# Sequence changes in a minibinder designed against ribonuclease VapC

The target is ribonuclease VapC from Cytophagales.

Target sequence: MQYFDTDVLIHYLINQEPAKHQQAQELYRRAASSQTFFISLLSLQELTYALAKLPLKDIAAMDIAATVKNWHSPDLVNFNVEMFARALHLAQQIGFKNINDCLHVALAEAHHCTELVTYNRKDFARLQPFTSLKINIL

Starting binder sequence (65 residues): MKKYTKKVVLAIRLLIRLVKNNDVEPEYAEALFRSLSDEELQDMMFLYFMYQISGDDKEVDRLIQ

Predicted starting complex, target first:
């Protein structure tokens, strides 16, 4: 089970960097065919904000909305106090400025993911020593 | 017009202090955050998201009044 960070979803939807876009498309296609991916409500909230700031000349607004709607399911849950407490413990190690990344790790752990996938090397590499998740930096 | 509980207001201010300066005892911070209901926790994190996108406290201050 792979937890997809927000920037993986952005590169999947938006061809800003062709190599990353192709990689994210292939990664998502493989994970979707085997039902081995997890997208949290936190990632969808961050994605929505990021998309609102981008000039979306490369894709139709209906295509984005349809794709994002397919990621919303009745099984999506927000984080709870225990997941937030776990994120606070991680933030004590790497800094509270990264609380959102710590929360992504806590969500992935709570949903029994084995891997967190991201393009954000700087922030997530520092979390690897404190979690049993494989931090897969693309 | 969303009206936030007193605990939510205290919690978001505490979280921003932790992020800016980390000048609060982590055990005290955890105790306050653990006292939040799930709805209050979600409210705090929405306000923190608004803080992140605005880059300062002004947007949060407007929302919690």
């Amino acid at each position: 089970m792979q937890y997809f960070d927000t920037d993986v979803l952005i590169h999947y939807l938006i061809n800003q960097e062709p190599a990353k876009h192709q990689q994210a498309q292939e990664l998502y296609r493989r994970a979707a065919s085997s039902q081995t991916f997890f997208i949290s409500l936190l990632s969808l909230q961050e994605l929505t904000y990021a998309l609102a700031k981008l000039p979306l000349k490369d894709i139709a607004a209906m295509d984005i909305a349809a794709t994002v709607k397919n990621w919303h399911s009745p099984d999506l849950v927000n984080f709870n106090v225990e997941m937030f407490a776990r994120a606070l413990h991680l933030a004590q190690q790497i800094g509270f400025k990264n609380i959102n990344d710590c929360l992504h790790v806590a969500l992935a752990e709570a949903h029994h993911c084995t891997e967190l996938v991201t393009y954000n090397r700087k922030d997530f590499a520092r979390l690897q020593p404190f979690t049993s998740l494989k931090i897969n930096i693309l | 017009m969303k009206k936030y509980t007193k605990k939510v207001v205290l919690a978001i201010r505490l979280l921003i202090r932790l992020v800016k300066n980390n000048d609060v005892e982590p055990e005290y911070a955890e105790a306050l955050f653990r006292s939040l209901s799930d709805e209050e926790l979600q409210d705090m994190m929405f306000l923190y998201f608004m803080y992140q996108i605005s880059g300062d406290d002004k947007e949060v201050d407007r929302l919690i009044q």

All structures and binding effects described here are computed predictions, and none has been measured.

Candidate 1. The starting binder, which serves as the first parent sequence, receives Glu30→Gly and Gln52→Met. Glu30, in helix 2, rests against target His89 and hydrogen-bonds to it, while Gln52, in helix 3, hydrogen-bonds to target Asn100. Predicted affinity decreases sharply. The binder can no longer be placed reliably on the target. Neither new residue can reproduce the old side-chain hydrogen bond, and glycine may also loosen the helix, but the two effects cannot be separated.

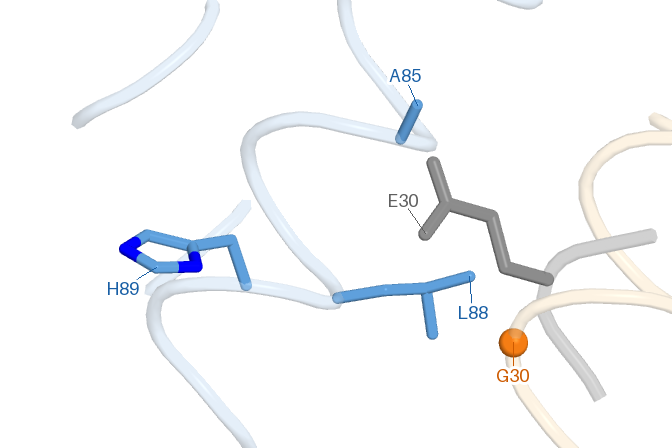
Glu30→Gly beside target Ala85, Leu88 and His89, with the old side chain gray, the new residue orange and target residues blue. Here and below, any dashes link polar atoms that lie close in one sampled model; the discussion ignores those that don't recur across predictions.

Candidate 2. The swaps are Asn21→Gly in a loop, and Asp38→Asn and Tyr48→Phe in helix 3. Asn21 has no lasting target contact, Asp38 grazes target Asn80 and Val81, and Tyr48 lies against target Ile99. Predicted affinity is essentially unchanged, and the parent sequence stays. Phe48 keeps the Ile99 contact, Gly21 and Asn38 have no stable partners, and binder Phe49 picks up target Gln45. The tyrosine hydroxyl appears dispensable.

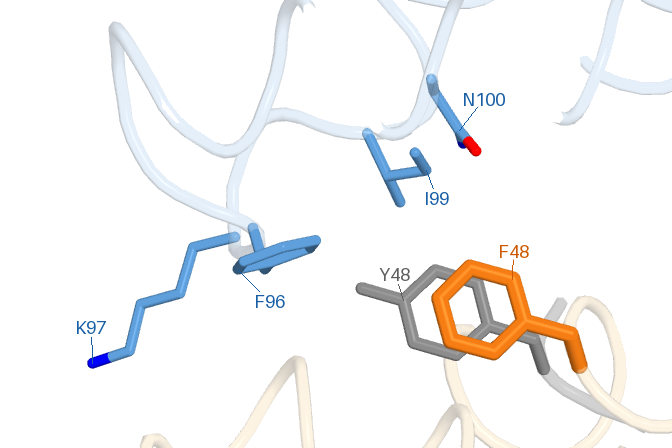
Tyr48→Phe with target Phe96, Lys97, Ile99 and Asn100.

Candidate 3. Leu41→Ile and Met44→Ala both alter helix 3. Leu41 nestles among target Phe79, Asn80, Val81 and Phe84, and Met44 also meets Phe84. The pair is computed to be strongly unfavorable. No dependable binding arrangement emerges. Isoleucine branches closer to the backbone than leucine and alanine is much shorter than methionine, so together they probably spoil the fit around Phe84, although both are hydrophobic.

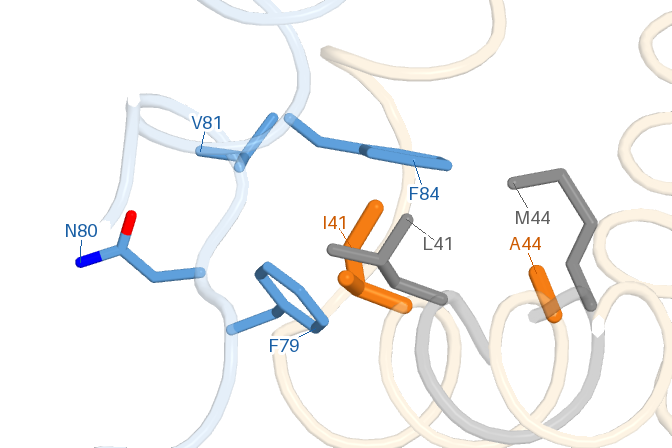
Leu41→Ile and Met44→Ala near target Phe79, Asn80, Val81 and Phe84.

Candidate 4. Pro26→Gly in helix 2 accompanies Met45→Arg in helix 3. Pro26 leans on target Gln92, and Met45 on target Phe79 and Phe84. The calculation has no real preference, so neither swap is kept. Gly26 only brushes Gln92, while Arg45 retains Phe79, gives up Phe84 and hydrogen-bonds to target Gln45 and Asn78. Binder Asn22 gains hydrogen bonds to the backbone of target Phe96 and Lys97, and binder Val19 leaves Lys97. The new polar contacts may offset the lost packing.

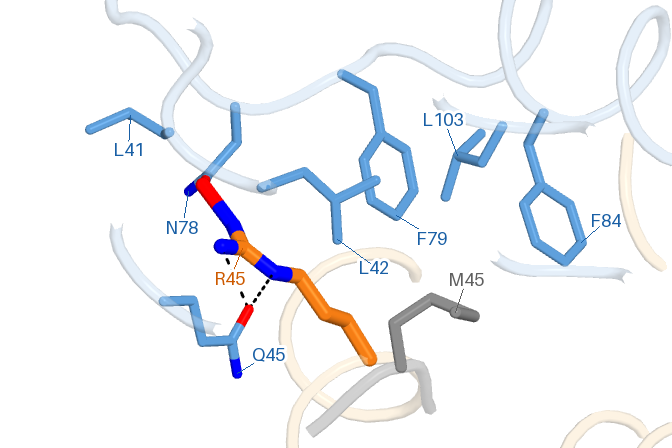
Met45→Arg among target residues including Gln45, Asn78, Phe79 and Phe84.

Candidate 5. This candidate carries Asn22→Gly and Tyr48→His. Loop residue Asn22 touches target Phe96, and Tyr48 covers target Ile99. The swaps are predicted to weaken binding. Gly22 has no persistent contact, His48 scarcely reaches target Ile99 and Asn100, and binder Glu30 loses its packing against target His89. A smaller, more polar ring is plausibly a poorer partner for isoleucine, though the loop swap may contribute.

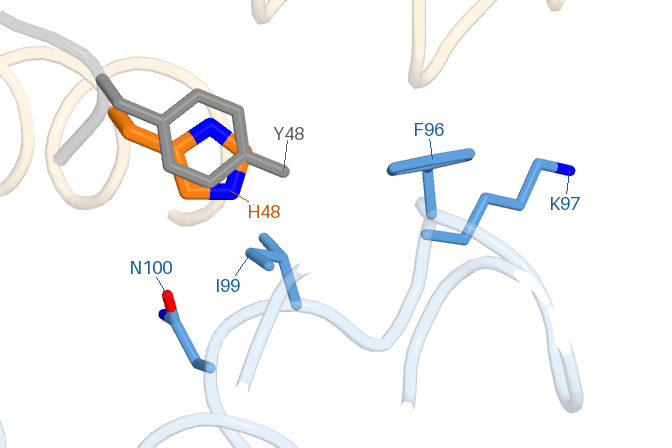
Tyr48→His alongside target Phe96, Lys97, Ile99 and Asn100.

Candidate 6. Arg34→Val and Asp38→Leu replace two charged residues. Arg34, in helix 2, lies along target Val81 and forms a salt bridge with target Glu82, while Asp38 lightly touches target Asn80 and Val81. Predicted affinity is much lower. The modelled complex is too uncertain to show new contacts. Valine cannot form the salt bridge and suits a helix less well than arginine, and Leu38 may leave a greasy side chain exposed; any of these could matter.

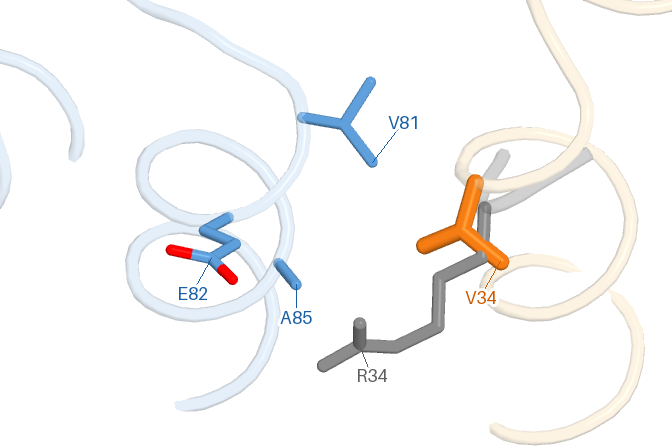
Arg34→Val near target Val81, Glu82 and Ala85.

Candidate 7. Leu18→Ile, Phe33→Leu and Ile53→Phe fall in helices 1, 2 and 3, respectively. Leu18 contacts target Phe96, Phe33 sits against target Phe84 and Leu88, and Ile53 meets target Tyr49. The combination is heavily disfavored by the calculation. It yields no trustworthy placement of the binder. Taking an aromatic ring away from the Phe84 patch is a plausible cause, but three contact sites change at once.

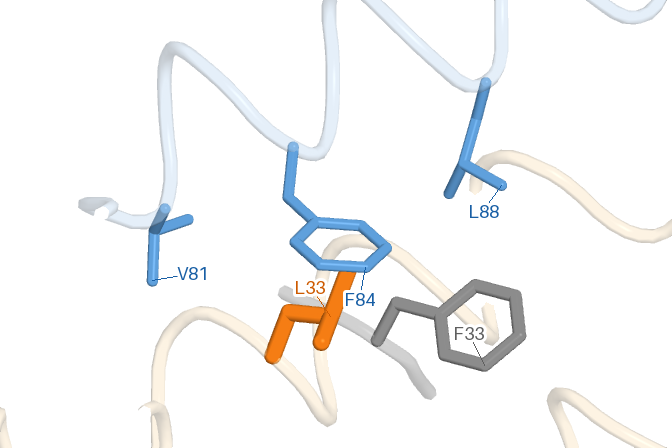
Phe33→Leu with target Val81, Phe84 and Leu88.

Candidate 8. Here Phe33→Leu is paired with Leu41→Arg. Both original residues touch target Phe84, with Phe33 also reaching target Leu88 and Leu41 spanning target Phe79 to Val81. The pair is predicted to weaken binding greatly. How this binder would sit is unresolved. Arginine probably brings a charge into a largely hydrophobic site, although the loss of the Phe33 ring could also be responsible.

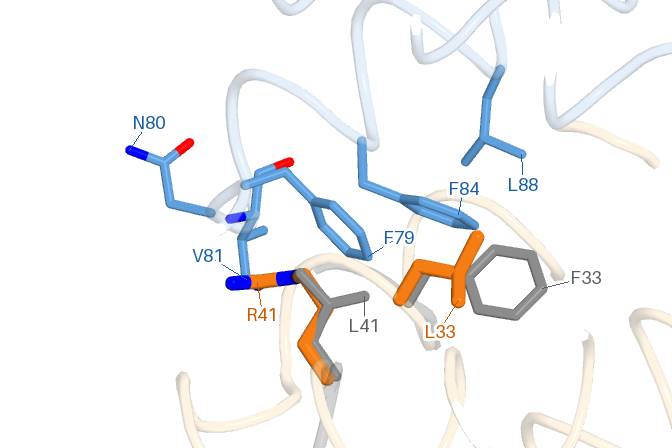
Leu41→Arg and Phe33→Leu, overlaid on the parent's binding position, with target Phe79, Asn80, Val81, Phe84 and Leu88.

Candidate 9. The swaps are Pro26→Glu and Ile53→Met, at residues that contact target Gln92 and Tyr49, respectively. Predicted affinity stays about level, and the parent sequence is retained. Glu26 skims target Phe96, and Met53 still meets Tyr49. Binder Asp38 and Gln42 gain hydrogen bonds to the backbone of target Val81 and Phe79, while some packing against target His89 and Asn80 disappears. These small shifts may cancel, and position 53 seems to accept a flexible hydrophobic residue.

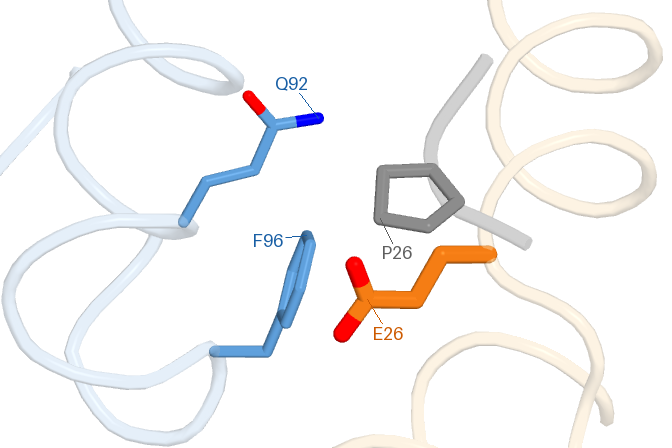
Pro26→Glu beside target Gln92 and Phe96.

Candidate 10. Glu25→Asp is combined with Tyr48→Phe. Glu25 is a loop residue without a regular target partner, and Tyr48 rests on target Ile99. Predicted affinity increases, and this candidate becomes the parent sequence. Asp25 remains unengaged and Phe48 still meets Ile99, so the contacts do not explain the gain. Phenylalanine may suit that nonpolar neighbor, but it brings no net benefit in candidate 2 and cannot take the credit alone.

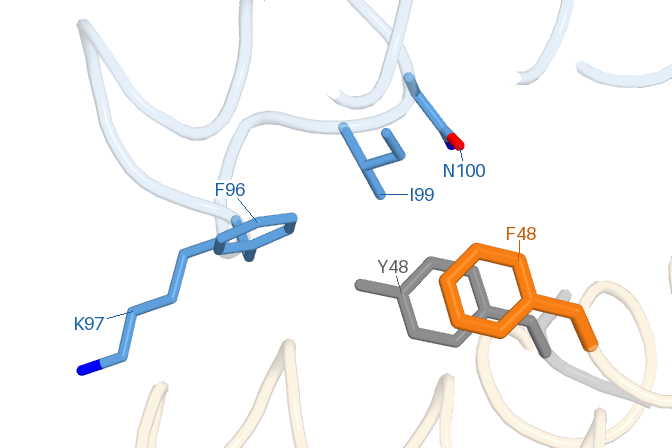
Tyr48→Phe shown with target Phe96, Lys97, Ile99 and Asn100.

Candidate 11. The new parent sequence receives Val19→Leu, Asn22→Gln and Glu30→Arg. Val19, in helix 1, and Asn22 both touch target Phe96, while Glu30 hydrogen-bonds to target His89. The set is computed to be highly unfavorable. No well-defined complex is predicted. Longer side chains may crowd Phe96, and arginine is likely a poor substitute for a carboxylate beside histidine. As in candidate 1, the effect of losing Glu30 is not isolated.

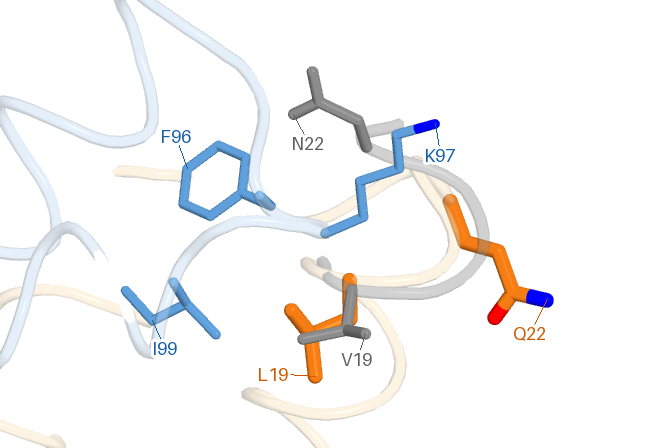
Val19→Leu and Asn22→Gln near target Phe96, Lys97 and Ile99.

Candidate 12. Helix 3 takes Leu41→Ser, Gln42→Lys and Phe48→Tyr. Leu41 occupies the site between target Phe79 and Phe84, Gln42 grazes target Val77 to Phe79, and Phe48 contacts target Ile99. Predicted affinity decreases steeply. The binder's position becomes uncertain. Because the starting design accommodates Tyr48, suspicion falls on the other swaps, especially the small, polar serine in a hydrophobic site.

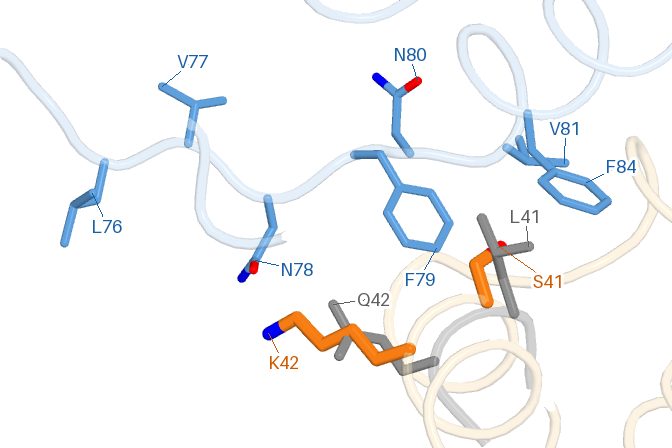
Leu41→Ser and Gln42→Lys with target Leu76 through Val81 and Phe84.

Candidate 13. The swaps are Lys20→Glu, Leu41→Gly and Gln42→Tyr. Lys20, in helix 1, just reaches target Lys97, Leu41 fits against target Phe79 to Val81 and Phe84, and Gln42 skirts target Val77 to Phe79. The calculation strongly disfavors this candidate. It gives no credible bound structure. Glycine removes the leucine side chain and may destabilize helix 3. All four replacements of Leu41 accompany large predicted losses, which suggests that its shape matters, although none is tested alone.

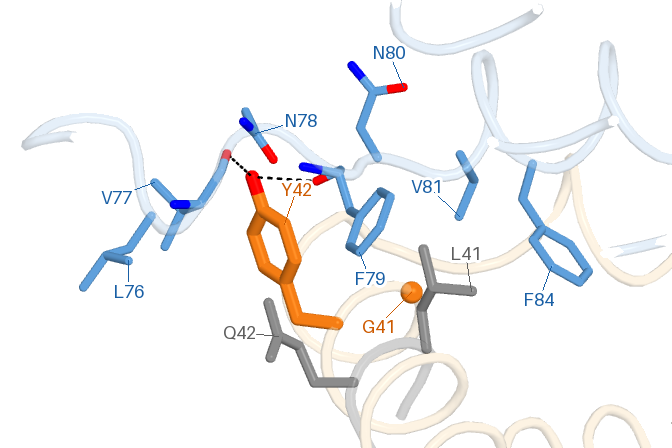
Gln42→Tyr and Leu41→Gly beside target Leu76 through Val81 and Phe84.

Candidate 14. Asn21→Gly, Asn22→Asp and Pro26→Leu alter the start of helix 2 and the loop before it. Asn21 has no stable partner, Asn22 touches target Phe96, and Pro26 only brushes target Gln92 in this parent sequence. The swaps are predicted to strengthen binding, and all three are carried forward. Leu26 lies against both Gln92 and Phe96, while neither Gly21 nor Asp22 keeps a target contact. Leucine's longer hydrophobic reach is a likely reason, since glycine and glutamate here make only glancing contact, but the loop swaps may also help.

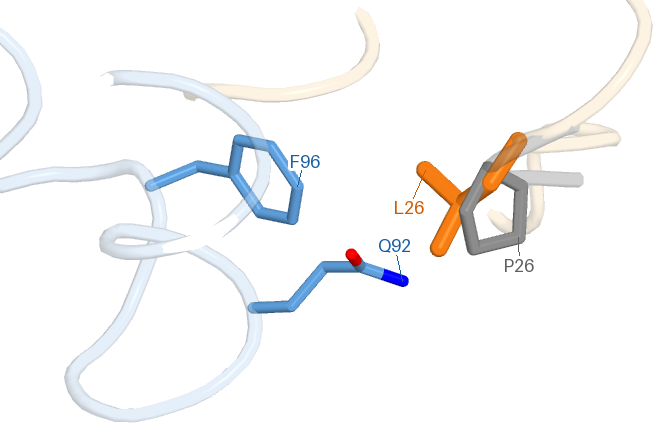
Pro26→Leu with target Gln92 and Phe96.

Candidate 15. Asp57→Glu and Glu59→Ile change two helix 4 residues that have no sustained contact with the target. The pair is computed to be roughly neutral and is not kept. Neither replacement engages the target, which is consistent with this part of the binder lying outside the interface.

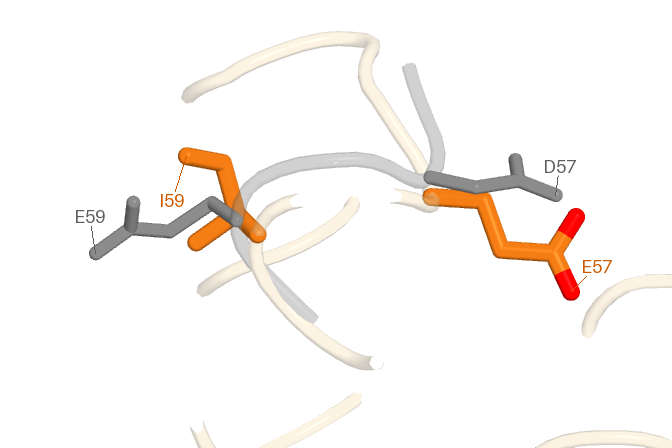
Asp57→Glu and Glu59→Ile, with no target residue near enough to draw.

Candidate 16. Met1→Lys, at the binder's N terminus, is tried with Asp57→Glu. Neither original residue engages the target. Predicted affinity is higher, and both swaps enter the parent sequence. Lys1 and Glu57 also lack lasting contacts, so the interface offers no explanation. Comparison with candidate 15 hints at a role for Lys1, perhaps through overall charge, but Ile59 there could have masked a benefit from Glu57.

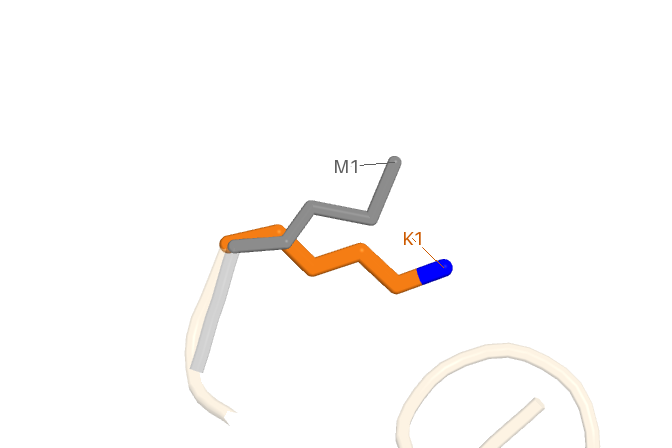
Met1→Lys, with no target residue within drawing range.

Candidate 17. This candidate combines Asp38→Asn and Glu59→Ile, at positions with no consistent target contact in the current parent sequence. Predicted affinity hardly moves, and the swaps are dropped. The new residues also stay clear of the target. Elsewhere, binder Arg34 loses its salt bridge to target Glu82, and the backbone of binder Ile53 loses a hydrogen bond to target Tyr49. Neither interaction seems essential here, so the salt bridge alone may not account for candidate 6.

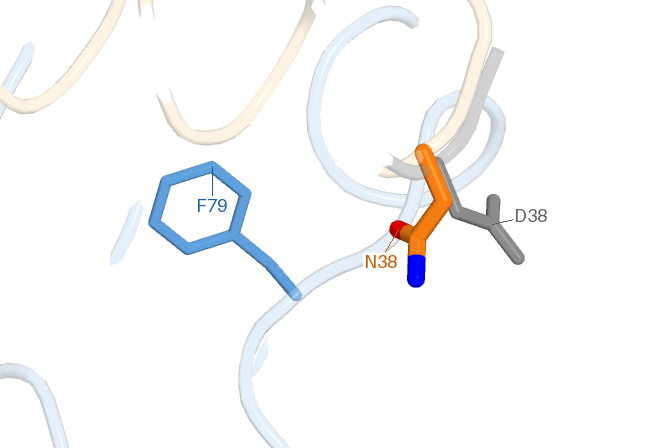
Asp38→Asn shown with target Phe79.

Candidate 18. The swaps are Val24→Ala, Leu26→Ser and Phe48→His. Loop residue Val24 has no regular target partner, Leu26 contacts target Gln92 and Phe96, and Phe48 covers target Ile99. Predicted affinity is far lower. Ala24 remains unengaged, Ser26 merely grazes Gln92, and His48 makes only faint contact with target Ile99 and Asn100. The likely cost is the loss of two hydrophobic contacts together, with histidine behaving as it does in candidate 5.

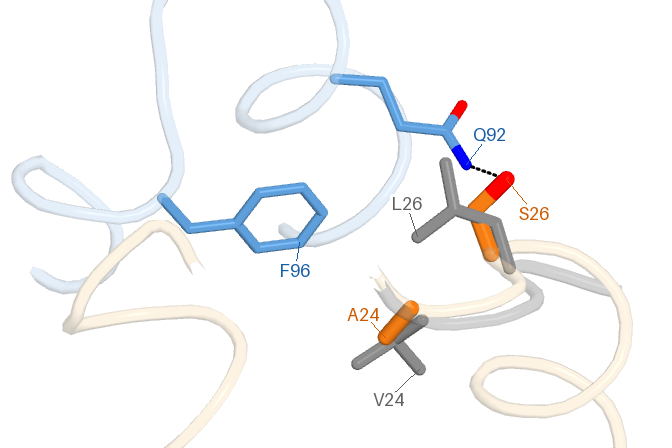
Leu26→Ser and Val24→Ala near target Gln92 and Phe96.

Candidate 19. Lys6→Glu and Leu14→Glu in helix 1 join Ile53→Phe. Lys6 and Leu14 make no persistent target contact, while Ile53 rests on target Tyr49 and hydrogen-bonds to it through the binder backbone. The combination is disfavored by the calculation. Phe53 meets target Tyr49 and Lys53 but lacks the hydrogen bond, and binder Arg34 regains target Val81. The bulkier ring may fit less well, or a charge at position 14 may disturb the binder's own fold; the contacts do not settle which.

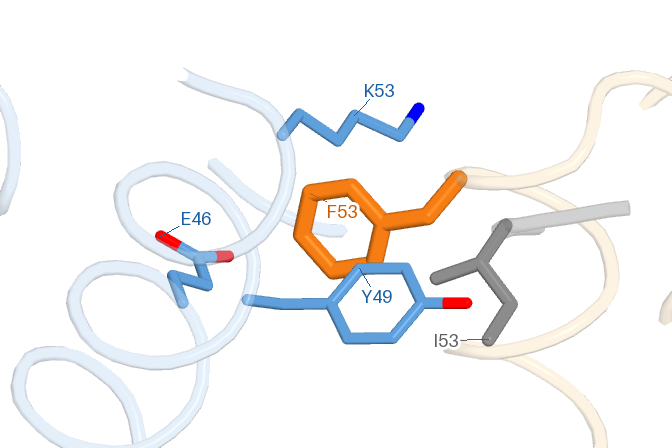
Ile53→Phe with target Glu46, Tyr49 and Lys53.

Candidate 16 is the best design overall, with a confidently modelled interface and much higher predicted affinity than the starting binder. It carries Met1→Lys, Asn21→Gly, Asn22→Asp, Glu25→Asp, Pro26→Leu, Tyr48→Phe and Asp57→Glu.

Final binder sequence: KKKYTKKVVLAIRLLIRLVKGDDVDLEYAEALFRSLSDEELQDMMFLFFMYQISGDEKEVDRLIQ

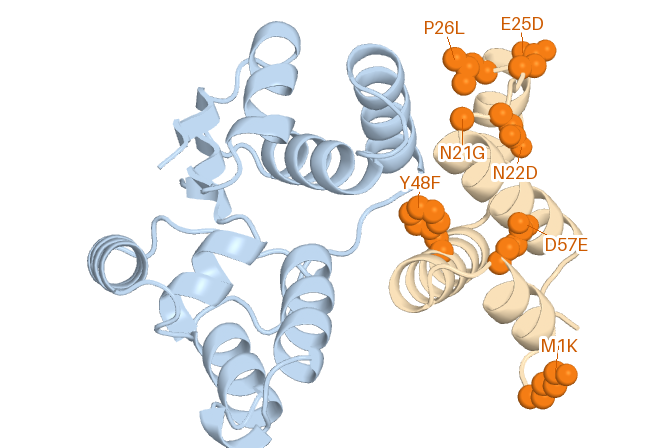
The whole final complex, with the target pale blue, the binder pale orange and side chains that differ from the start as orange spheres.

The predictions favor a binder that covers the target's hydrophobic patch of Phe79, Val81, Phe84 and Leu88 with closely fitting nonpolar side chains. Binder Leu15, Phe33, Leu41, Met44 and Met45 all converge on Phe84, with leucine at 41 and an aromatic ring at 33 the best-supported preferences. A second patch also favors hydrophobic partners: binder Leu18 and Leu26 against target Phe96, and binder Phe48 against target Ile99. Binder Phe49 and Ile53 cover target Tyr49.

Around these patches, the favored designs keep hydrogen bonds from binder Glu30 to target His89 and from binder Gln52 to target Asn100. The salt bridge from binder Arg34 to target Glu82 looks more dispensable. Methionine appears tolerated at binder position 53, as does arginine at 45, where it finds polar partners.

The calculations disfavor combinations that shrink, reshape or charge binder Leu41, remove the Phe33 ring, replace Glu30, put histidine at 48, or make both 34 and 38 hydrophobic. Because every candidate changes more than one residue, these single-position preferences remain inferences.